Scientist: The target is a YopX protein domain-containing protein, with this sequence: MGVRRSDYLIIGYDIGYDQYHPDKYDEFEELNEIKEEGKLTYLIDFMNGEYFFVGEIIKCDEEGINGFGTVCLEEHSYEFIDSRMRVKRYIKEKFGMKNVLPRLYLINHFS

The starting binder is an antibody Fv, with heavy chain (HC) and light chain (LC) each numbered sequentially: VH: EVQLVESGGGLVQPGGSLRLSCAASGFTVSIYTMSWVRQAPGKGLEWVASISLSRGSTDYADSVKGRFTISADTSKNTAYLQMNSLRAEDTAVYYCARYSSLYPALALWGQGTLVTVSS VL: DIQMTQSPSSLSASVGDRVTITCRASQDIGYVLAWYQQKPGKAPKLLIYSASKLKSGVPSRFSGSGSGTDFTLTISSLQPEDFATYYCQQTLSYPWTFGQGTKVEIK

Backbone model:
Amino acid sequence: MGVRRSDYLIIGYDIGYDQYHPDKYDEFEELNEIKEEGKLTYLIDFMNGEYFFVGEIIKCDEEGINGFGTVCLEEHSYEFIDSRMRVKRYIKEKFGMKNVLPRLYLINHFS
Amino acid sequence: EVQLVESGGGLVQPGGSLRLSCAASGFTVSIYTMSWVRQAPGKGLEWVASISLSRGSTDYADSVKGRFTISADTSKNTAYLQMNSLRAEDTAVYYCARYSSLYPALALWGQGTLVTVSS
Amino acid sequence: DIQMTQSPSSLSASVGDRVTITCRASQDIGYVLAWYQQKPGKAPKLLIYSASKLKSGVPSRFSGSGSGTDFTLTISSLQPEDFATYYCQQTLSYPWTFGQGTKVEIK
């Protein structure tokens, strides 16, 4: 099978594909290998070179066949706001980007 | 510090079996996709098999499917290649390699172990 | 299955020469292309990943370019330690496939 679709619902931010320099992020190899709900991850557009998302996973379907079922998110909930702040802090600390606003994304990720 | 060491290669008759080991140090095998790549004498590289414990998946080249089994033991931090029904064309140096999805590529290789299948 | 075709299969060059090796995928693989260097009796070594990015510690005389189906590895000024066999590989989909290799020899 050629290109495989994986689906992600994340609270995250597209820091831009031009930030993709994996040798600068040695401690993040493991972060990118594990895709689990509640975990911070990277989603990097290796097919088109268009995005580099950093975010916390809400739901994932790595095989693209199971779906998420019904997902209800309260945008102003304590959990949503905390996730957004953790992602914002991470991006500032690791990439030096201030004033980013992590948002909810549904990503059809092709790899 | 981070390294892979293969072992278990040797001389075996056609139809025989061998088990190769790939001991990892400096990282946890259950996190990464571990792979075997072989190279017949004077020939190019051929991917043989991969295992991802985190995804619960194994994949095999058609040339070895049904005869070879890749596995891993997290308590020993070691990947294995069980090779059954060996044929002369399986003669090769077998490399263990770690795939990293961040590159994506095989960025870490062992030094290889030679398997010779001969009468 | 994605086939990877390298050209040339071998070449002879002198120290200081510019060397170009090409790799063609049978279908679109985006940037999911790696280049490896292998010296006799040694394991392959990753040189270029994601089509164009240099692995840490690789000299800047190596460069990679391309996307989709056509890729190039270039050595801008060949050095004595660069005489080796070079392989491209796609890791987009199983079976992961290598090109047949390009042997770079001293003239």
């Amino acid at each position: 099978m050629g290109v495989r679709r994986s689906d992600y619902l994340i609270i995250g931010y597209d820091i831009g594909y031009d930030q993709y320099h994996p040798d600068k992020y040695d401690e993040f190899e493991e972060l990118n290998e594990i895709k689990e709900e509640g975990k911070l991850t990277y989603l990097i557009d290796f097919m088109n070179g268009e995005y580099f998302f950093v975010g916390e996973i809400i739901k994932c379907d790595e095989e693209g066949i199971n779906g998420f079922g019904t997902v209800c998110l309260e945008e102003h909930s304590y959990e949503f706001i905390d996730s957004r702040m953790r992602v914002k802090r991470y991006i500032k600390e690791k990439f030096g980007m201030k004033n980013v606003l992590p948002r909810l994304y549904l990503i059809n990720h092709f790899s | 510090e981070v390294q892979l060491v293969e072992s278990g290669g040797g001389l075996v008759q056609p139809g025989g079996s061998l088990r190769l080991s790939c001991a990892a140090s400096g990282f946890t095998v259950s996190i990464y996709t571990m792979s075997w790549v072989r190279q017949a004498p004077g020939k190019g590289l051929e991917w043989v098999a991969s295992i991802s414990l985190s995804r619960g998946s194994t994949d095999y080249a058609d040339s070895v499917k049904g005869r070879f089994t890749i596995s891993a033991d997290t308590s020993k931090n070691t990947a294995y290649l069980q090779m059954n029904s060996l044929r002369a064309e399986d003669t090769a140096v077998y490399y263990c390699a770690r795939y990293s999805s961040l590159y994506p590529a095989l960025a870490l290789w062992g030094q290889g172990t030679l398997v010779t299948v001969s009468s | 299955d994605i086939q990877m075709t390298q050209s040339p299969s071998s070449l002879s060059a002198s120290v200081g020469d510019r060397v170009t090796i090409t790799c063609r995928a049978s279908q679109d693989i985006g940037y999911v292309l790696a280049w490896y260097q292998q010296k006799p009796g040694k394991a392959p070594k990753l040189l270029i990943y994601s089509a164009s990015k240099l692995k840490s510690g690789v000299p800047s005389r190596f460069s990679g370019s391309g996307s989709g189906t056509d890729f190039t590895l270039t050595i801008s000024s060949l050095q004595p330690e660069d005489f080796a066999t070079y392989y491209c590989q796609q890791t987009l989909s199983y079976p992961w496939t290598f090109g047949q290799g390009t042997k770079v020899e001293i003239k």

How does it sit?

Colleague: All structures and outcomes here are computed, and none is measured. I'll prefix binder residues with HC or LC and leave target residues bare. The third HC loop lies along Y20, P22 and the helical residues E29, N32 and E33. Salt bridges join HC R98 to E29, HC R55 to E62 and LC K55 to D23. The LC also covers the F46 to G49 loop and the target's N-terminus.

Scientist: Take HC S52R/A107R with LC L92M. The HC positions make no lasting contact, while LC L92 rests on V3, M47 and S111. Does this candidate gain or lose affinity?

Colleague: It gains predicted affinity and becomes the current lead. HC R52 reaches E62 and the E33 backbone, HC R107 pairs with E29, and LC M92 lets go of M47. Positive charge probably suits this acidic surface, though no replacement is isolated.

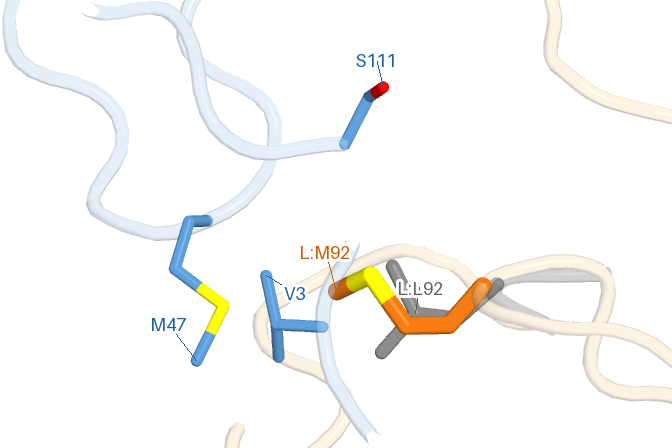
LC L92M beside V3, M47 and S111, with the old side chain gray, the new one orange and the target blue. These views use one predicted model apiece and draw its polar contacts as dashes; the text follows the consensus of the predictions, so the two can differ.

Scientist: Consider HC S100N/Y103I/R107Y with LC M92Q. All the HC residues contact E29, HC Y103 also touches Y20, P22 and D23, and LC M92 meets V3 and S111. Does this raise, lower or preserve binding?

Colleague: It lowers predicted binding sharply, leaving no reliable placement. Disturbing so many partners of E29 together may be the cause.

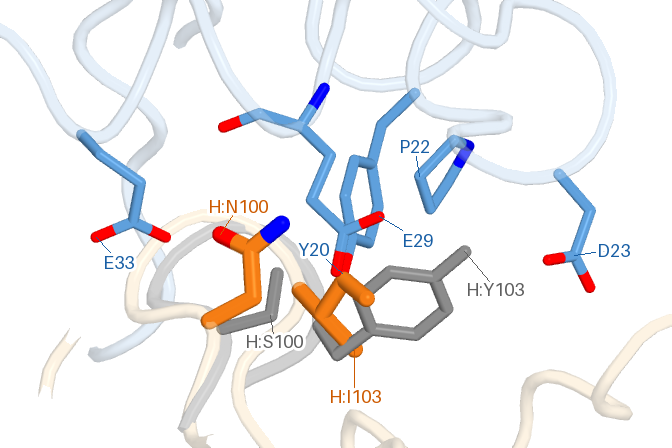
HC Y103I/S100N, overlaid on the earlier pose, near Y20, P22, D23, E29 and E33.

Scientist: What verdict would you give HC S100R/L102Y/R107N with LC Y31M? HC S100 and HC R107 engage E29, HC L102 nestles among Y20, P22, F28, E29 and N32, and LC Y31 lines the F46 loop.

Colleague: Very unfavourable in the prediction. HC R100 pairs with D26 and E29, but HC N107 loses contact and HC Y102 shifts toward Y25, Y42 and I44. LC M31 keeps the backbone bond to F46. Bulkier residues may fit the HC loop poorly despite the new salt bridges.

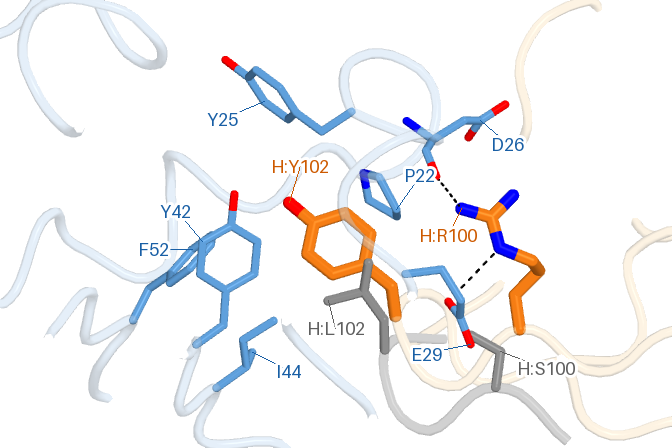
HC L102Y/S100R near P22, Y25, D26, E29, Y42 and I44.

Scientist: What's your best estimate for HC I31K/R55N/S101Y with LC S56K? HC I31 touches E33, HC R55 holds E62 and the K35 backbone, HC S101 hydrogen-bonds to N32 and E33, and LC S56 meets D23.

Colleague: Binding weakens greatly, by this estimate, and no dependable pose emerges. Tyrosine may crowd the small serine's site, and asparagine cannot keep a salt bridge.

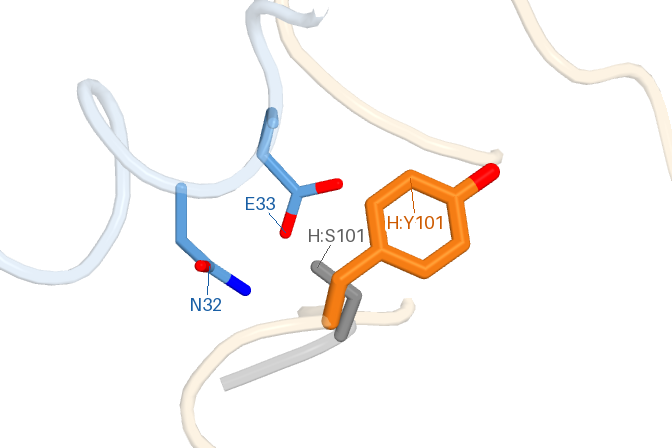
HC S101Y, overlaid on the earlier pose, beside N32 and E33.

Scientist: Does HC S54R/P104R with LC Y31R gain or lose affinity? HC S54 has no regular partner, HC P104 touches F46, and LC Y31 lies along F46, N48 and G49.

Colleague: Neither; predicted affinity is about conserved, so the current lead stays. HC R54 pairs with E36, HC R104 touches F46 and S111, and LC R31 bonds to the M47 and N48 backbone. Losing the links from HC R52 to E62 and from HC Y103 to Y20 may offset those gains.

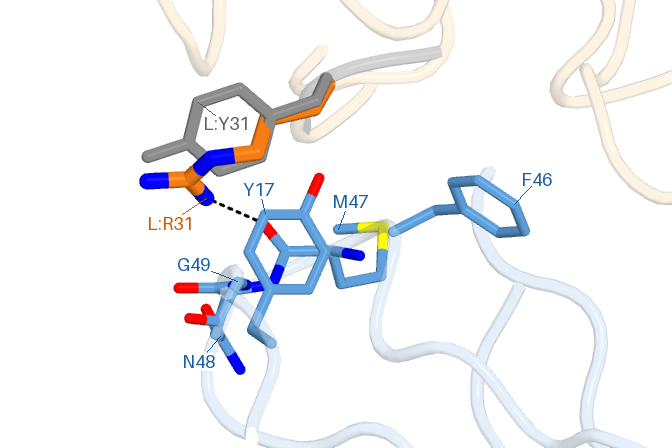
LC Y31R beside Y17, F46, M47, N48 and G49.

Scientist: Consider HC I31N/L102Q with LC V32F/S50M. HC I31 touches E33, HC L102 sits between Y20 and N32, LC V32 meets F46, and LC S50 meets Y20. What happens to binding?

Colleague: Predicted binding drops steeply, and the antibody shifts. HC Q102 keeps only N32, LC F32 lies against G2 and R4, LC M50 loses contact, and HC N31 bonds to E30. Polar glutamine probably replaces leucine poorly in a partly aromatic site.

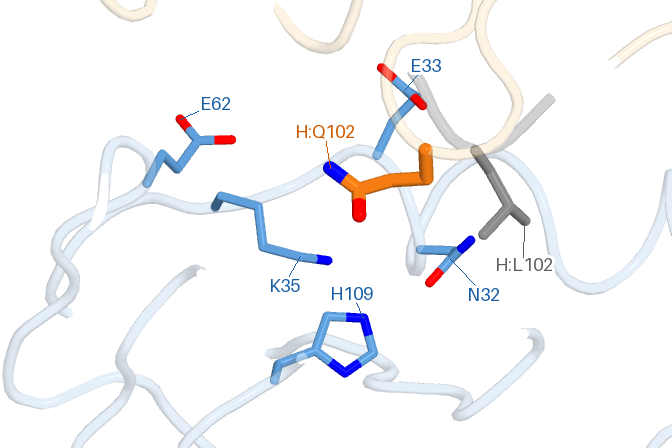
HC L102Q, with the old binder overlaid on the new pose, near N32, E33, K35 and E62.

Scientist: Your verdict on HC R52L with LC Y31F/S93K? HC R52 holds E62 and the E33 backbone, LC Y31 lines the F46 loop, and LC S93 touches G2.

Colleague: Unfavourable; predicted binding goes down. LC F31 keeps the tyrosine's contacts and LC K93 adds M1, but HC L52 has no partner. Removing that arginine is a plausible cost, though it isn't tested alone.

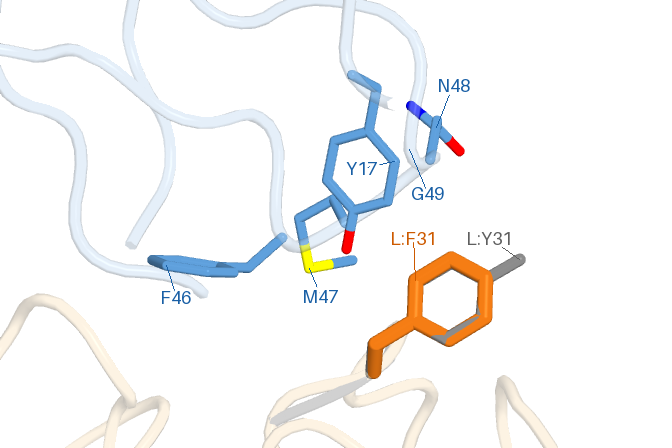
LC Y31F beside Y17, F46, M47, N48 and G49.

Scientist: Could you estimate the effect of HC L102D/R107T with LC Y49R/L54I? HC L102 fills its site by P22 and E29, HC R107 pairs with E29, LC Y49 covers Y20 and P22, and LC L54 grazes D23.

Colleague: Binding is much weaker, by this estimate, with no trustworthy pose. Aspartate would bring negative charge near E29 just as a positive partner disappears, which is likely costly.

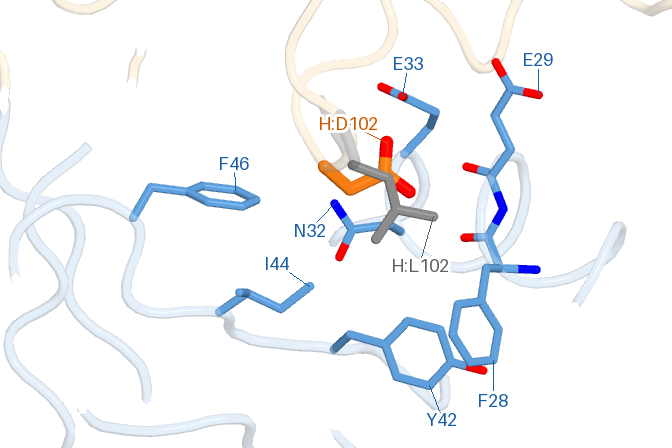
HC L102D, overlaid on the earlier pose, near F28, E29, N32, E33, Y42 and F46.

Scientist: Does LC G30D/L54F/S93R gain or lose affinity? LC G30 brushes F46 and M47, LC L54 brushes D23, and LC S93 touches G2.

Colleague: It loses a great deal of predicted affinity, and its placement is uncertain. Such light contacts don't explain that. Perhaps the loop needs glycine's flexibility at LC 30.

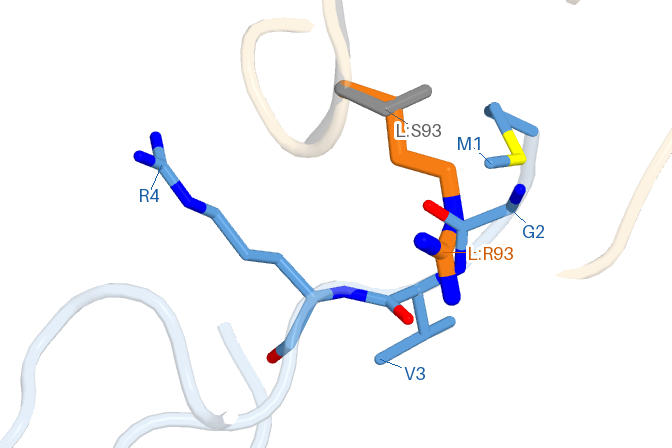
LC S93R, overlaid on the earlier pose, beside M1, G2, V3 and R4.

Scientist: Consider HC R55Y/R98L with LC I29F/K55M. HC R55, HC R98 and LC K55 pair with E62, E29 and D23 respectively, and LC I29 skims M47. Is binding raised, lowered or preserved?

Colleague: Lowered heavily in the prediction, without a settled pose. Stripping several positive charges at once probably spoils the match to the acidic surface.

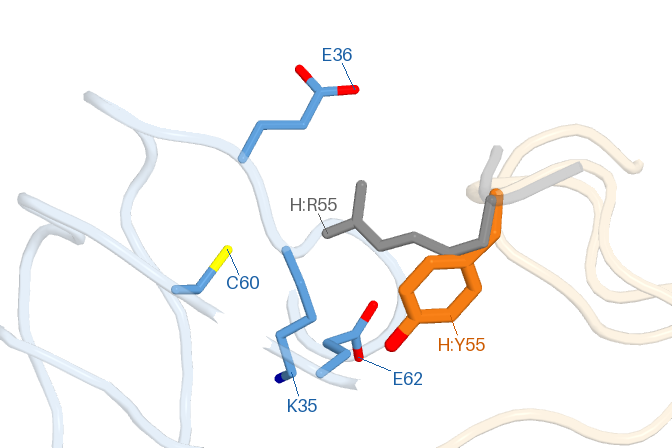
HC R55Y, overlaid on the earlier pose, near K35, E36 and E62.

Scientist: What verdict for HC S101G with LC G30Y/Y49M? HC S101 bonds to N32 and E33, LC G30 is just within reach of F46 and M47, and LC Y49 covers Y20 and P22.

Colleague: Strongly unfavourable, as modelled, and the binding position is unresolved. The serine's hydroxyl and the framework tyrosine's ring both go, while LC 30 gains bulk. Any of these could be responsible.

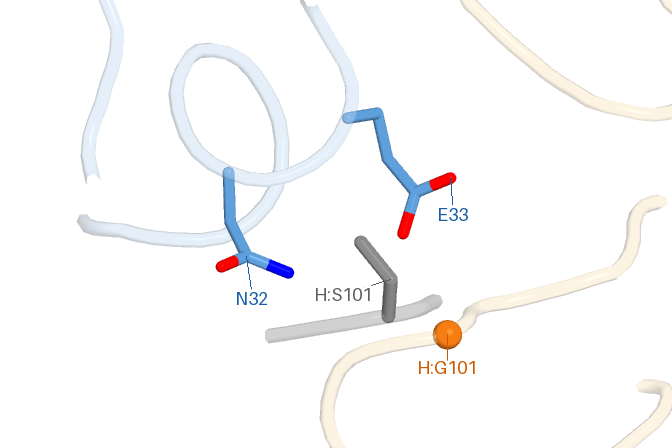
HC S101G beside N32 and E33.

Scientist: What's your estimate for HC S54R with LC Y31R/K53G/S93Q? HC S54 is unengaged, LC Y31 lines the F46 loop, LC K53 touches Y20, and LC S93 touches G2.

Colleague: Binding strengthens, by this estimate, and this becomes the current lead. HC R54 pairs with E36, LC R31 bonds to the F46 and N48 backbone, and LC Q93 bonds to the M1 and V3 backbone. LC G53 makes no contact. HC R107 adds D26, while HC R52 releases E62. The new polar links may help, but both arginines also appeared in a neutral candidate, so context seems to matter.

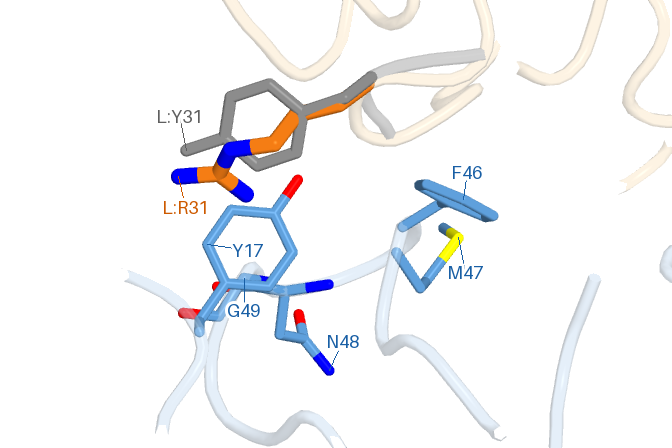
LC Y31R with Y17, F46, M47, N48 and G49.

Scientist: Does HC R55S/S100D/S101A gain or lose affinity? HC R55 rests against E62, HC S100 bonds to E29, and HC S101 to N32 and E33.

Colleague: It loses predicted affinity by a wide margin. HC S55 loses contact, HC A101 keeps only a backbone bond, now to E29, and HC D100 sits close to D26 and E29. HC R98 also loses its salt bridge. Repulsion and the missing hydroxyls probably contribute.

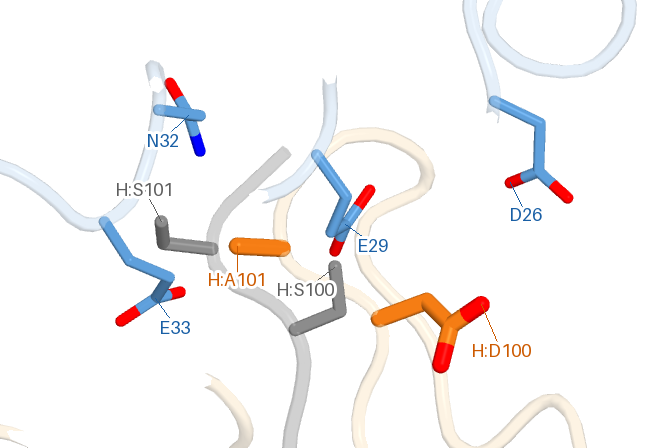
HC S101A/S100D near D26, E29, N32 and E33.

Scientist: Consider HC S100N with LC G30I/V32L. HC S100 bonds to E29, LC G30 grazes F46 and M47, and LC V32 touches F46. How does binding respond?

Colleague: Predicted binding falls a long way, and no convincing pose appears. Every replacement adds bulk, so these sites may have little spare room.

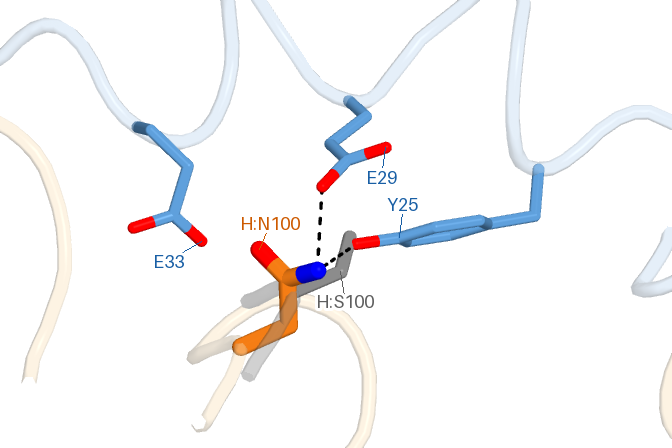
HC S100N near Y25, E29 and E33.

Scientist: Your verdict on HC P104R with LC M92L/Q93S? HC P104 touches F46, LC M92 meets V3, M47 and S111, and LC Q93 contacts M1, G2 and V3.

Colleague: Favourable; predicted binding goes up, making this the current lead. HC R104 spans F46 and S111. The LC positions return to their starting residues, with LC L92 keeping the same partners and LC S93 only G2. Nearby, LC R31 gains the M47 backbone and LC S50 bonds to Y20. The fit around F46 may improve, though HC P104R was also in the neutral candidate and can't take sole credit.

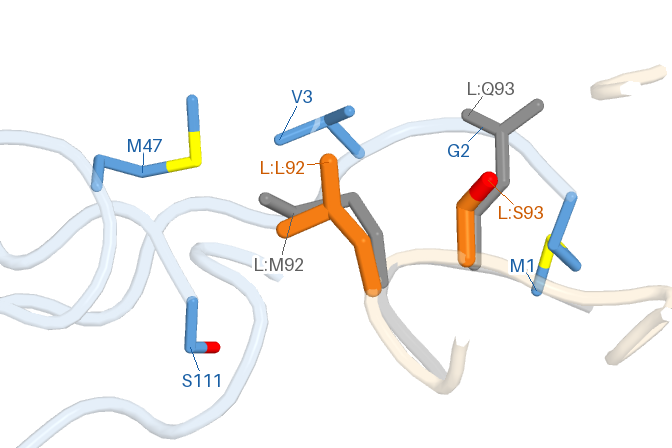
LC M92L/Q93S beside M1, G2, V3, M47 and S111.

Scientist: Could you estimate HC T28S/T33E/Y99F with LC K55Q? HC T28 and HC T33 have no lasting contact, HC Y99 brushes E33, and LC K55 pairs with D23.

Colleague: Binding is roughly preserved, by this estimate, and the current lead stays. The HC replacements add no contacts. LC Q55 gives up the salt bridge, and HC Y103 moves from D23 to D26 and E29, which may compensate.

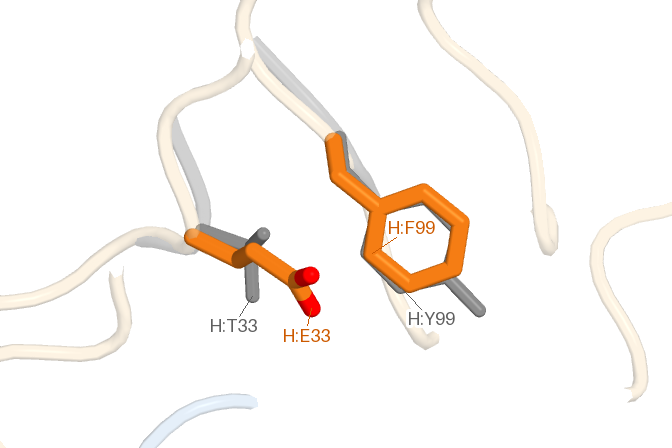
HC Y99F/T33E, with no target residue close enough to draw.

Scientist: Which design is best overall?

Colleague: The one carrying HC S52R/S54R/P104R/A107R and LC Y31R/K53G. It has a confidently modelled interface and is predicted to bind far better than the start. Its sequence is: VH: EVQLVESGGGLVQPGGSLRLSCAASGFTVSIYTMSWVRQAPGKGLEWVASIRLRRGSTDYADSVKGRFTISADTSKNTAYLQMNSLRAEDTAVYYCARYSSLYRALRLWGQGTLVTVSS VL: DIQMTQSPSSLSASVGDRVTITCRASQDIGRVLAWYQQKPGKAPKLLIYSASGLKSGVPSRFSGSGSGTDFTLTISSLQPEDFATYYCQQTLSYPWTFGQGTKVEIK

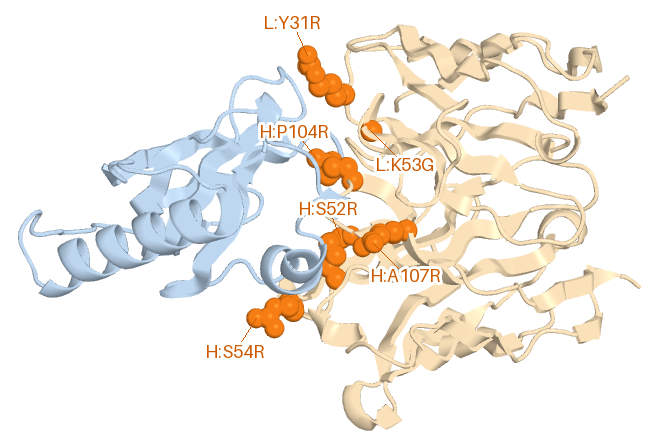
The whole final complex, with the target pale blue, the binder pale orange and the side chains that differ from the start as orange spheres.

Scientist: So what does this target want from a binder?

Colleague: The predictions favor positive charge facing its acidic residues: HC R98 and HC R107 at E29 and D26, HC R54 at E36, and HC R55 at E62 and E63. In the central loop they favor small hydroxyl-bearing serines at HC 100 and HC 101, leucine at HC 102, and tyrosine at HC 103, with LC Y49 against Y20 and P22. Around F46, they favor LC R31 bonding to the backbone and HC R104 and LC L92 providing packing.

They argue against acidic residues near E29, removing several salt bridges together, and enlarging HC S100, HC S101, LC G30 or LC V32. Even arginine at HC 100 belongs to a candidate with much weaker predicted binding, so charge apparently has to fit. Because replacements always come in groups, each single-position preference remains an inference.